The target is the YbjN domain-containing protein from Pseudactinotalea.

Target sequence: MTDPAGLPSTSDLPQGVSITRIAGLLVPDGWTLDDAGALRRRWPQLEIAITMQSTDGVLLLFRGSHVGAPIPLERRRAVEAFANDWHRSRIWPTIAVSTTESAVVMQTHLGVDVTAGLTTAQLDDYLRIGIGTTHQFFATAAESAILPSLPETGGASADPEAG

Starting binder: MKNKKIKLKVEAEVDEDGYLLVKAIDKKGNVYFAKSPDKDSYLKPTKFLFEVMDDDGEYYVVPVVYSPEKGIRVEN

Here is the predicted structure of the unmutated complex.
């Protein structure tokens, strides 16, 4: 929806991008800013962390991490094949596959160079894109059966008690 | 968090649409997958960067768009 007068809003001028500016947009939507300056939000199988890096210019960074039940180590090759296949049709996000001693770790990343600043509309768009593409990746992964099943409402014992 | 760059073993192919598909492998065996944002980026291999954003044992790869003077812009 445009400005009521049809004129460009002054809030559409480019402004510096900071974690505080982003927090103003996301905390009302359930995001939490932690002590390290990361905005985080968690869903059943996904945590997204948003951070800023200022080492060489200013980067807005989106990191998706699989959370919940661990991915079994025997699925590593399937996870790698899925990640490779994702990029056959999609550019965002990038994917990292690693392991602990007992689980496959799958994470995603997207970086946006925001050194020149962003208008409010541009920032909203990048947040939607970074968060949205991360959700799309993990939703697709869940449909492809490489993630453990979510805790089900019908996950009760298969054997009713006979006494 | 410390910013540093590490050397990755990179395997790459050009997909059917002309984009570069990249598989990068670090010395720990962690694997990173990315797709170039532009066709023909394999003809200018110097700036599709993989960066380590943390040296406490966690790694992530950030695709850096090759723009010599400008980053990605969203236009309304």
């Amino acid at each position: 929806m445009t400005d009521p007068a049809g004129l460009p809003s002054t809030s559409d001028l480019p402004q510096g991008v900071s974690i505080t500016r982003i927090a103003g947009l996301l905390v009302p939507d359930g995001w939490t800013l932690d002590d390290a300056g990361a905005l985080r939000r968690r869903w059943p199988q996904l945590e997204i962390a948003i951070t800023m890096q200022s080492t060489d210019g200013v980067l807005l960074l989106f990191r998706g991490s699989h959370v919940g039940a661990p991915i079994p180590l025997e699925r590593r090759r399937a996870v790698e094949a899925f990640a490779n296949d994702w990029h056959r049709s999609r550019i965002w996000p990038t994917i990292a596959v690693s392991t602990t001693e007992s689980a496959v770790v799958m994470q995603t990343h997207l970086g946006v160079d925001v050194t020149a600043g962003l208008t409010t509309a541009q920032l909203d768009d990048y947040l939607r894109i970074g968060i949205g593409t991360t959700h799309q990746f993990f939703a697709t992964a869940a449909e492809s059966a490489i993630l453990p099943s979510l805790p089900e409402t019908g996950g009760a014992s298969a054997d009713p008690e006979a006494g | 968090m410390k910013n540093k760059k590490i050397k990755l073993k990179v395997e790459a192919e050009v997909d059917e649409d002309g984009y570069l598909l990249v598989k990068a492998i670090d010395k720990k065996g962690n694997v990173y997958f990315a797709k170039s944002p532009d066709k023909d980026s394999y003809l200018k291999p110097t700036k599709f960067l993989f960066e380590v954003m943390d040296d406490d044992g966690e790694y992530y790869v950030v695709p850096v768009v090759y723009s010599p003077e400008k980053g990605i812009r969203v236009e309304n």

All structures and effects described here are computed predictions, not measurements.

## Trial 1

Binder A34 packs against target T94; binder M53 makes no steady contact. How does A34S+M53Y affect affinity?

Result: Predicted affinity decreases, and the binder is not placed reliably. Either mutation could be responsible.

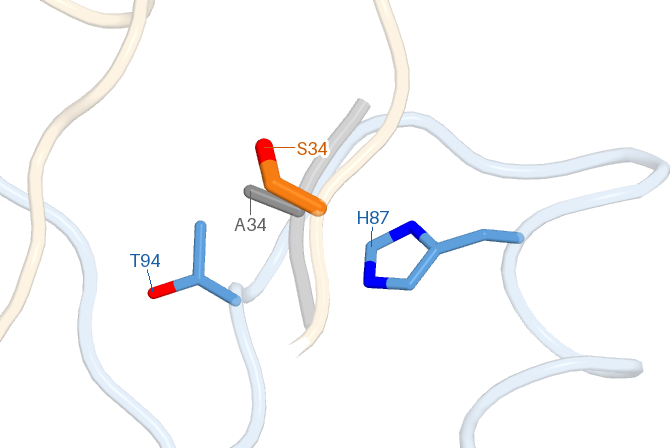
A34S beside target H87 and T94, with the old side chain gray, the new one orange and target residues blue. Throughout, dashed lines are the polar contacts of just the one model drawn; the text follows the consensus of the predictions, so the two can differ.

## Trial 2

Neither binder L43, in a loop, nor L49, in strand 4, has a steady target contact. Is L43K+L49I deleterious?

Result: No, it is predicted to be highly advantageous and becomes the parent. Neither new residue engages the target, but the pose shifts: binder F50 packs on target T94, and binder E51 forms a salt bridge with target R63. The benefit seems indirect.

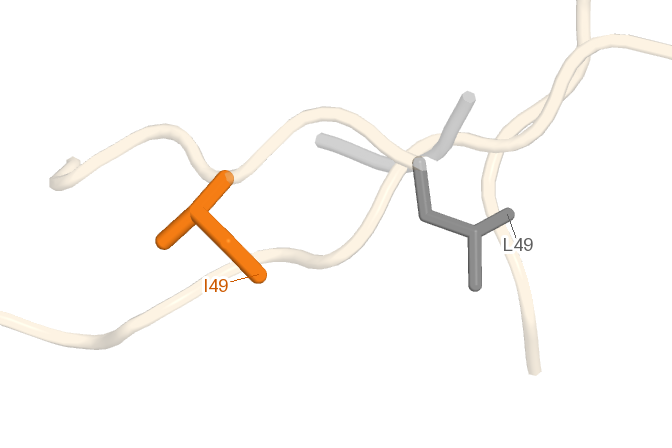
L49I, with no target residue close enough to draw.

## Trial 3

Binder A34 now grazes target H87 and T94, while binder V61 packs against target Q53, L59 and L61. Is A34P+V61I likely to hurt the interaction?

Result: Yes, the prediction is far worse, with no dependable pose. Proline lacks a backbone NH and may disrupt strand 3, though the larger isoleucine could also contribute.

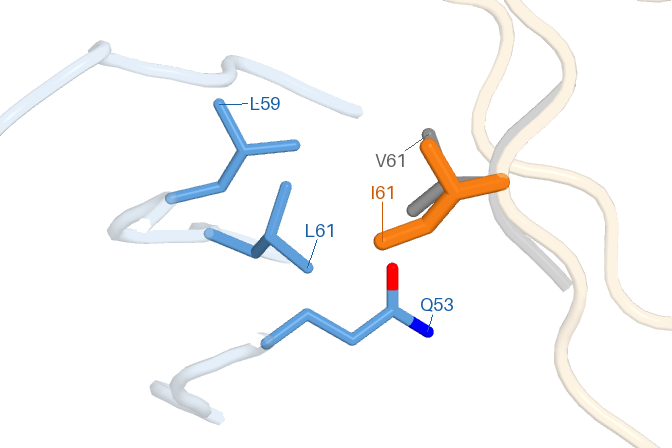
V61I beside target Q53, L59 and L61.

## Trial 4

Binder Y59 packs on target R63 and hydrogen-bonds to Q107; binder V61 rests on target Q53, L59 and L61. Evaluate the effect of Y59H+V61R.

Result: Predicted affinity falls sharply. Binder H59 hydrogen-bonds to target R63 but misses Q107, and binder R61 contacts only target Q53. Binder F33 and F50 each lose a contact too. The new polar bonds probably cannot replace the lost hydrophobic packing.

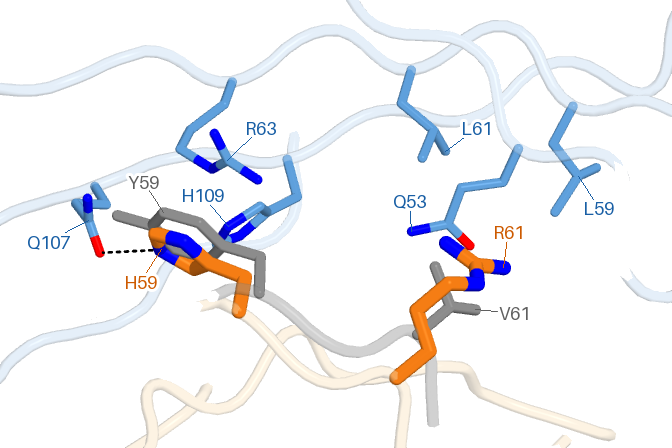
Y59H+V61R among target Q53, L59, L61, R63, Q107 and H109.

## Trial 5

Binder G29, in strand 3, hydrogen-bonds through its backbone to target R76. Is G29S deleterious?

Result: No, it is predicted to be advantageous and is carried forward. The bond persists and no contact is added, so serine may simply make the strand less flexible.

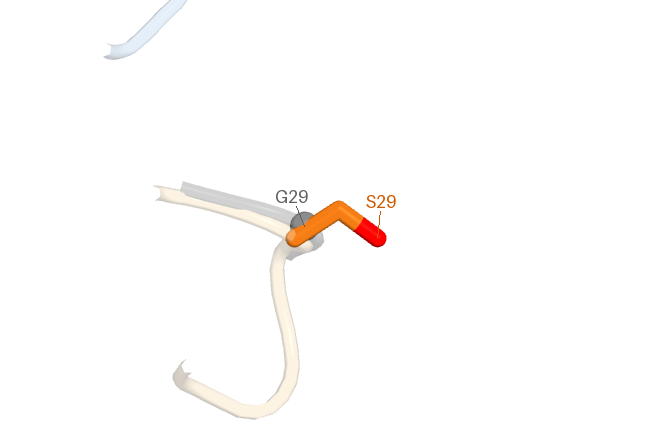
G29S, with no target residue drawn.

## Trial 6

Binder N30 packs on target S98, and binder V61 on target Q53, L59 and L61. Would N30Q+V61Q harm binding?

Result: Yes, predicted binding suffers greatly, and the pose becomes uncertain. Glutamine may be too polar for the target's leucines, although neither mutation is isolated.

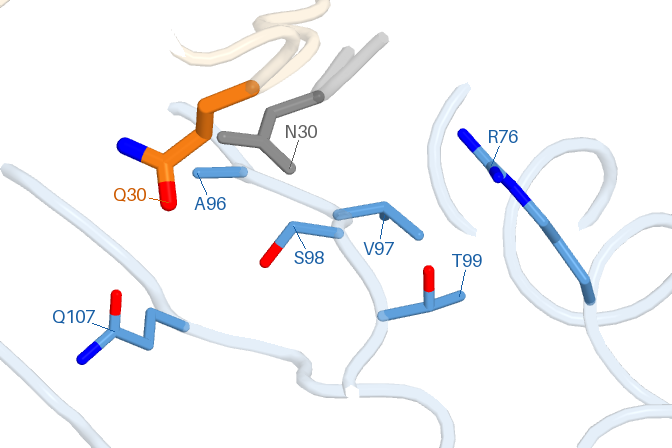
N30Q near target A96, V97 and S98.

## Trial 7

Binder L21 brushes target H87, and binder V31 shares a backbone hydrogen bond with target V97. What does L21M+V31P do to affinity?

Result: Predicted affinity drops steeply, with no reliable placement. Proline cannot donate a backbone hydrogen bond, so it plausibly breaks the pairing between binder and target strands.

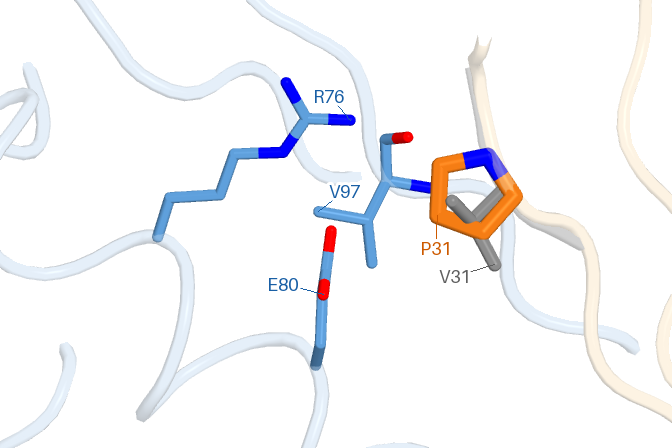
V31P near target R76, E80 and V97.

## Trial 8

Binder F33 packs on target helix residues E80, A83 and N84, and its backbone hydrogen-bonds to H87 and I95. Is F33W deleterious?

Result: Yes, it is predicted to be deleterious. Tryptophan adds packing on target I95 and V97, but the H87 bond disappears and binder F50 leaves target T94. The larger ring may nudge the binder out of position.

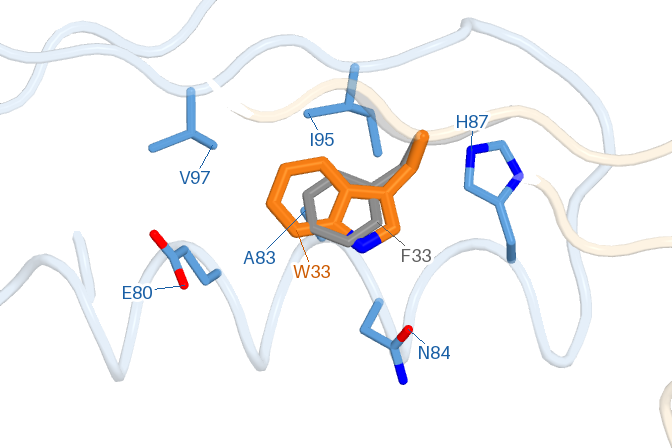
F33W among target E80, A83, N84, H87, I95 and V97.

## Trial 9

Binder N30 touches target S98; binder Y59 packs on target R63 and hydrogen-bonds to Q107. Should N30T+Y59L weaken the interaction?

Result: Yes, a large loss is predicted, and no convincing pose emerges. Leucine, like histidine earlier, lacks tyrosine's far-reaching hydroxyl, which may matter for reaching target Q107.

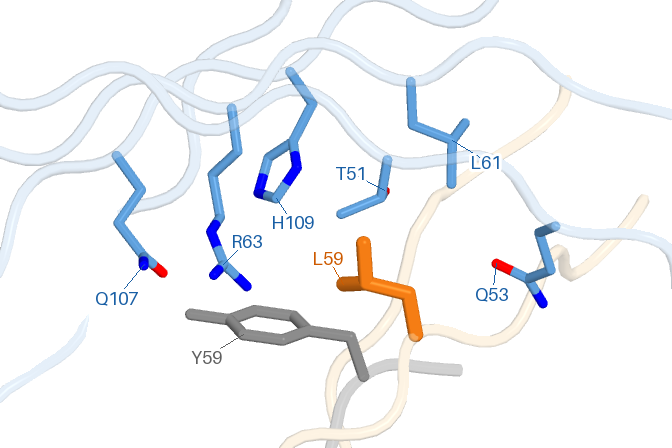
Y59L near target L61, R63, Q107 and H109.

## Trial 10

Binder loop residue D40 has no steady contact, while binder I49 packs on target L59 in the current parent. Evaluate D40N+I49L.

Result: Predicted affinity decreases greatly. Neither new residue holds a target contact. Binder K35 gains a hydrogen bond to the target R88 backbone, but binder Y19 leaves target I91 and binder E51 loses its bond to target H109. Together with trial 2, this suggests that strand-favoring isoleucine suits position 49, though it is never tested alone.

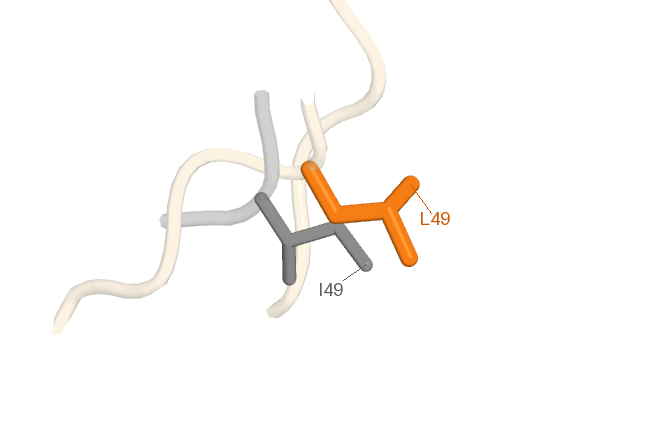
I49L, with no target residue in range.

## Trial 11

Binder N30 lies against target S98, and binder loop residue P37 skims target I91. Is N30Y+P37T detrimental?

Result: Yes, it is predicted to be severely so, leaving the pose unresolved. Tyrosine may crowd the paired strands, or losing proline may loosen the loop.

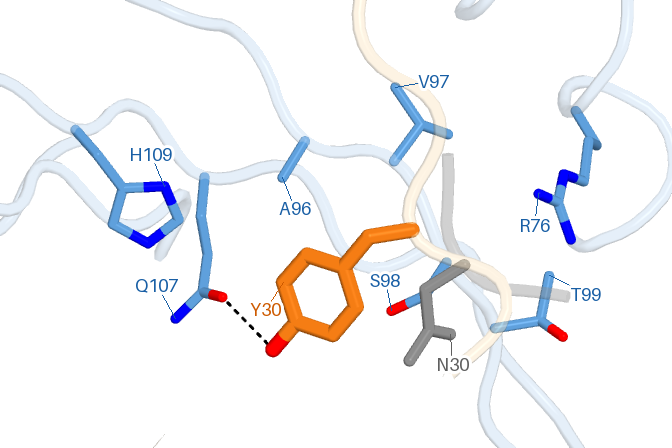
N30Y near target A96, V97, S98 and Q107.

## Trial 12

Binder Y32 packs on target A96, and binder P37 lightly touches target I91. Is Y32L+P37R likely to hurt?

Result: Yes, predicted binding is much weaker. Binder L32 still meets target A96 and binder R37 packs on target W92, but binder E51 loses its bond to target H109. These modest changes do not explain so large a loss.

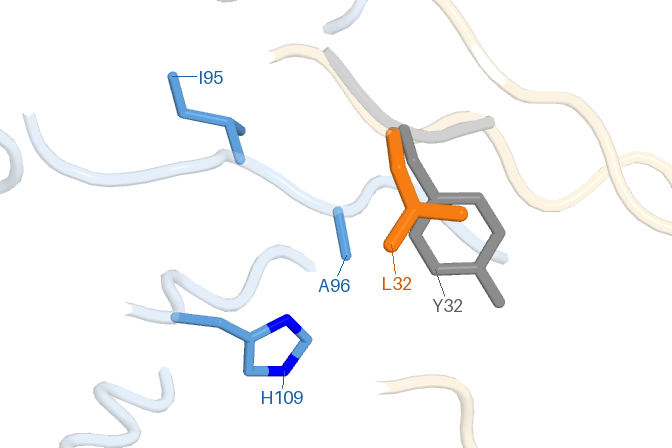
Y32L beside target I95, A96 and H109.

## Trial 13

Binder N30 contacts target S98, and binder V61 covers target Q53, L59 and L61. How does affinity respond to N30E+V61D?

Result: Predicted affinity falls heavily, without a trustworthy pose. A charge against two leucines is probably costly. Even isoleucine fared badly at binder position 61, so shape may matter too, although each replacement had a partner mutation.

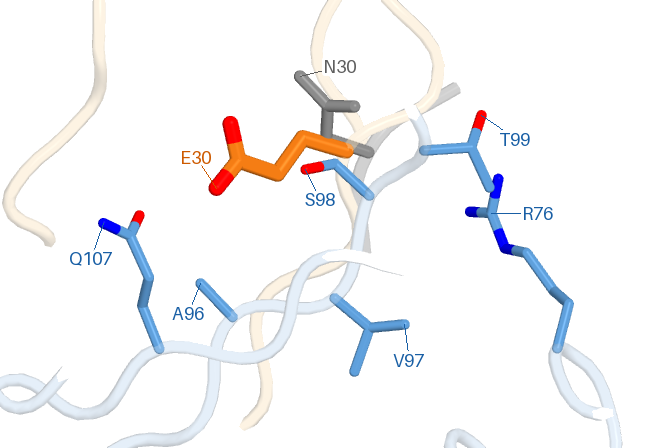
N30E near target R76, A96, V97 and S98.

## Trial 14

Binder A34 packs on target T94; binder loop residue P45 has no steady contact. Is A34T+P45V deleterious?

Result: No, it is predicted to help and becomes the parent. Binder T34 both packs on and hydrogen-bonds to target T94, while binder V45 stays clear. The bonds from binder F33 to target H87 and binder E51 to target H109 are lost. Threonine's branched shape may suit the strand better than serine or proline, but V45 could share the credit.

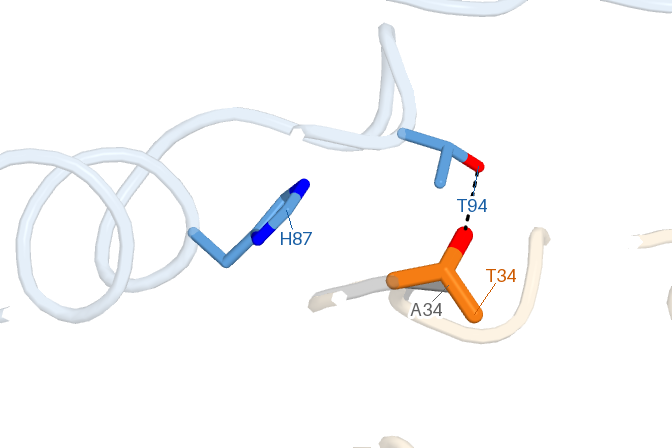
A34T beside target H87 and T94.

## Trial 15

Binder V31 pairs with the backbone of target V97, and binder P37 grazes target I91. Might V31M+P37F impair the interaction?

Result: Yes, the prediction is much poorer. The binder sits differently: its M31 packs on target A96 and S98 without the V97 bond, and its F37 finds no steady partner. Valine's strand preference may help preserve the pairing.

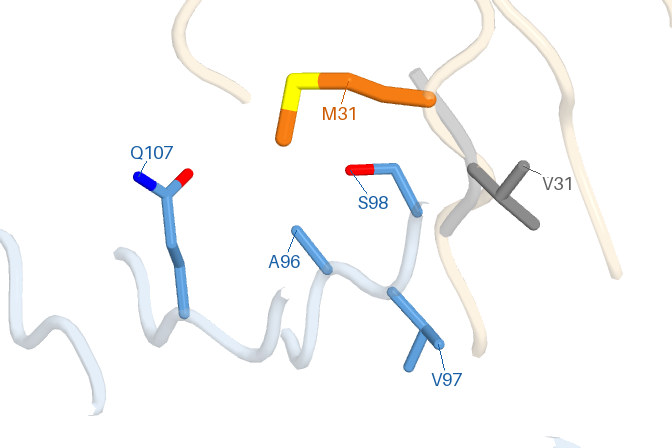
V31M near target A96, V97, S98 and Q107.

## Trial 16

Binder Y42 lies in a loop with no steady target contact. Evaluate the effect of Y42H.

Result: No discernible effect on affinity is predicted, and the parent stays. Histidine makes no steady contact either, consistent with a position outside the interface.

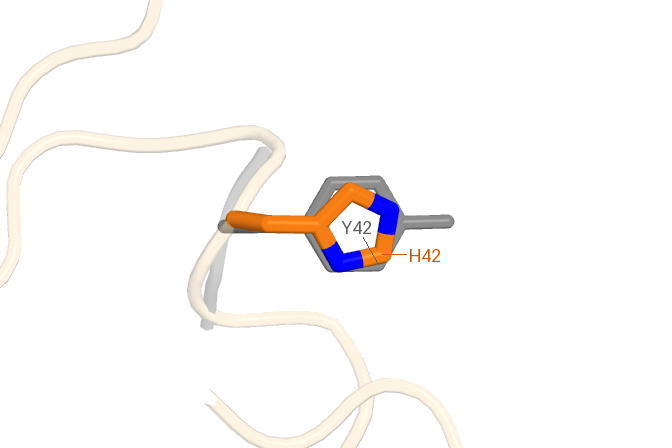
Y42H, with no target residue nearby.

## Trial 17

Binder L21 brushes target H87, and binder Y60 brushes target Q53. Is L21E+Y60M deleterious?

Result: Yes, it is predicted to be very damaging, and the pose is no longer dependable. Such light contacts hardly explain this; the mutations may disturb the binder's own sheet.

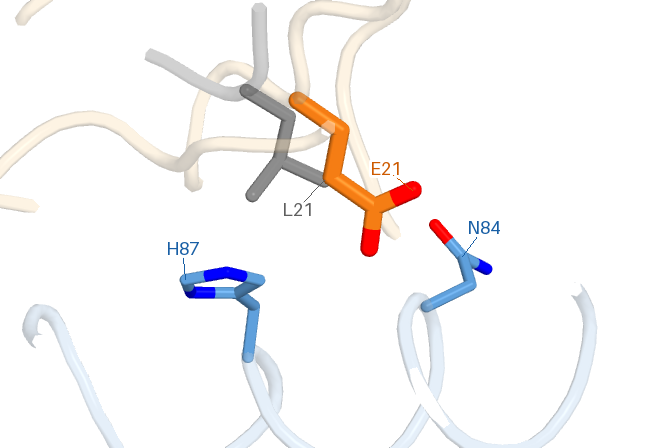
L21E near target N84 and H87.

## Trial 18

Binder M53 has no steady contact, and binder Y60 only skims target Q53. Would M53P+Y60H hurt binding?

Result: No, it is expected to help, and both mutations are kept. Neither new residue contacts the target steadily, but binder E51 gains packing on target L61, perhaps through a small adjustment of strands 4 and 5.

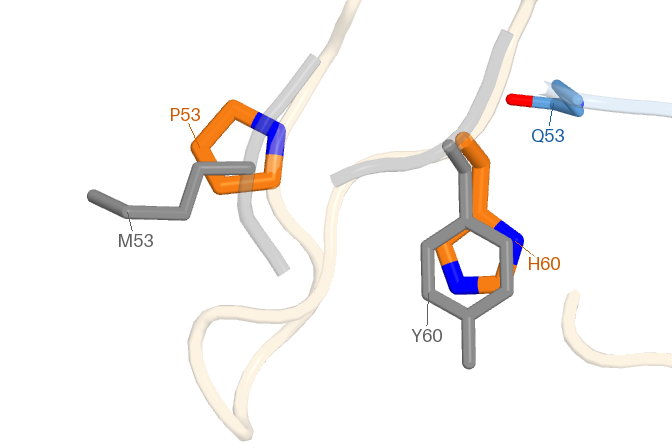
M53P+Y60H near target Q53.

## Trial 19

Binder N30 packs on target S98, and binder loop residue S36 grazes target I91. What effect does N30Q+S36W have?

Result: Predicted affinity decreases sharply. Binder Q30 packs on target A96 and S98 and hydrogen-bonds to S98. Binder W36 still only grazes target I91, which binder P37 now packs against. The added contacts do not explain the loss; tryptophan may strain the loop.

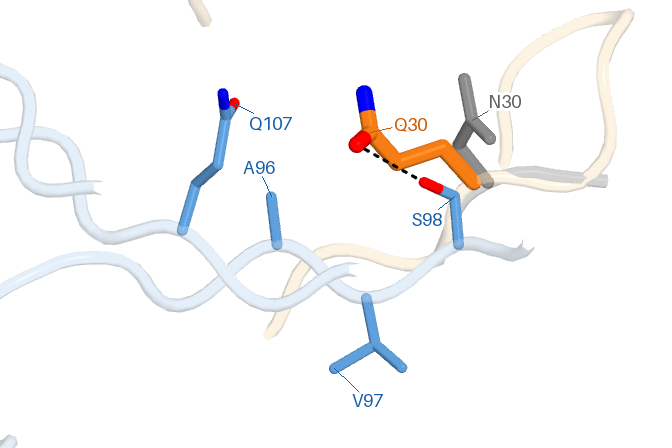
N30Q beside target A96, V97, S98 and Q107.

## What the target wants

The best design comes from trial 18 and carries G29S+A34T+L43K+P45V+L49I+M53P+Y60H. It is predicted to bind far better than the starting design, with a confidently modelled interface.

Final binder: MKNKKIKLKVEAEVDEDGYLLVKAIDKKSNVYFTKSPDKDSYKKVTKFIFEVPDDDGEYHVVPVVYSPEKGIRVEN

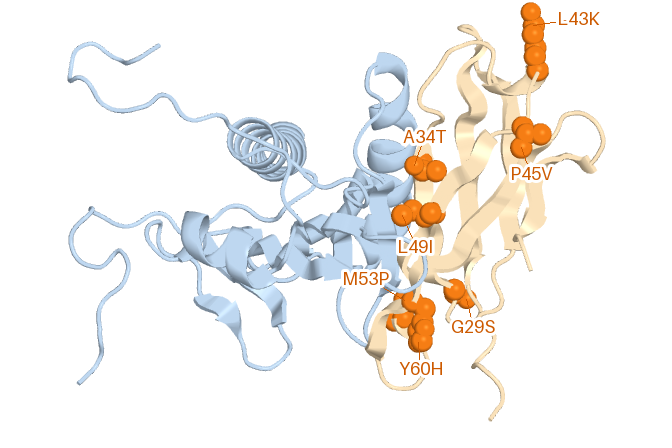
The final complex, with the target pale blue, the binder pale orange and side chains changed from the start as orange spheres.

The predictions favor an intact binder strand 3, with V31 and F33 pairing their backbones with target V97 and I95. Phenylalanine fits against the target helix better than tryptophan, and serine outperforms glycine at binder position 29, whose backbone meets target R76. A small, branched hydroxyl side chain at binder position 34 appears to suit target T94. Binder N30, Y32 and K35 continue the interface along target S98, A96 and H87, with Y19 and K35 against target I91.

On binder strands 4 and 5, the predictions favor aromatic F50 against target T94, acidic E51 opposite target R63, Y59 reaching target Q107, and compact, hydrophobic V61 against target Q53 and L59. Isoleucine at binder position 49 may support this arrangement.

They disfavor proline at binder positions 31 and 34, larger or polar residues at 61, and replacing L21, N30, P37 or Y59. These warnings rest on paired mutations, so individual blame remains uncertain. Additional contacts alone do not ensure better predicted binding.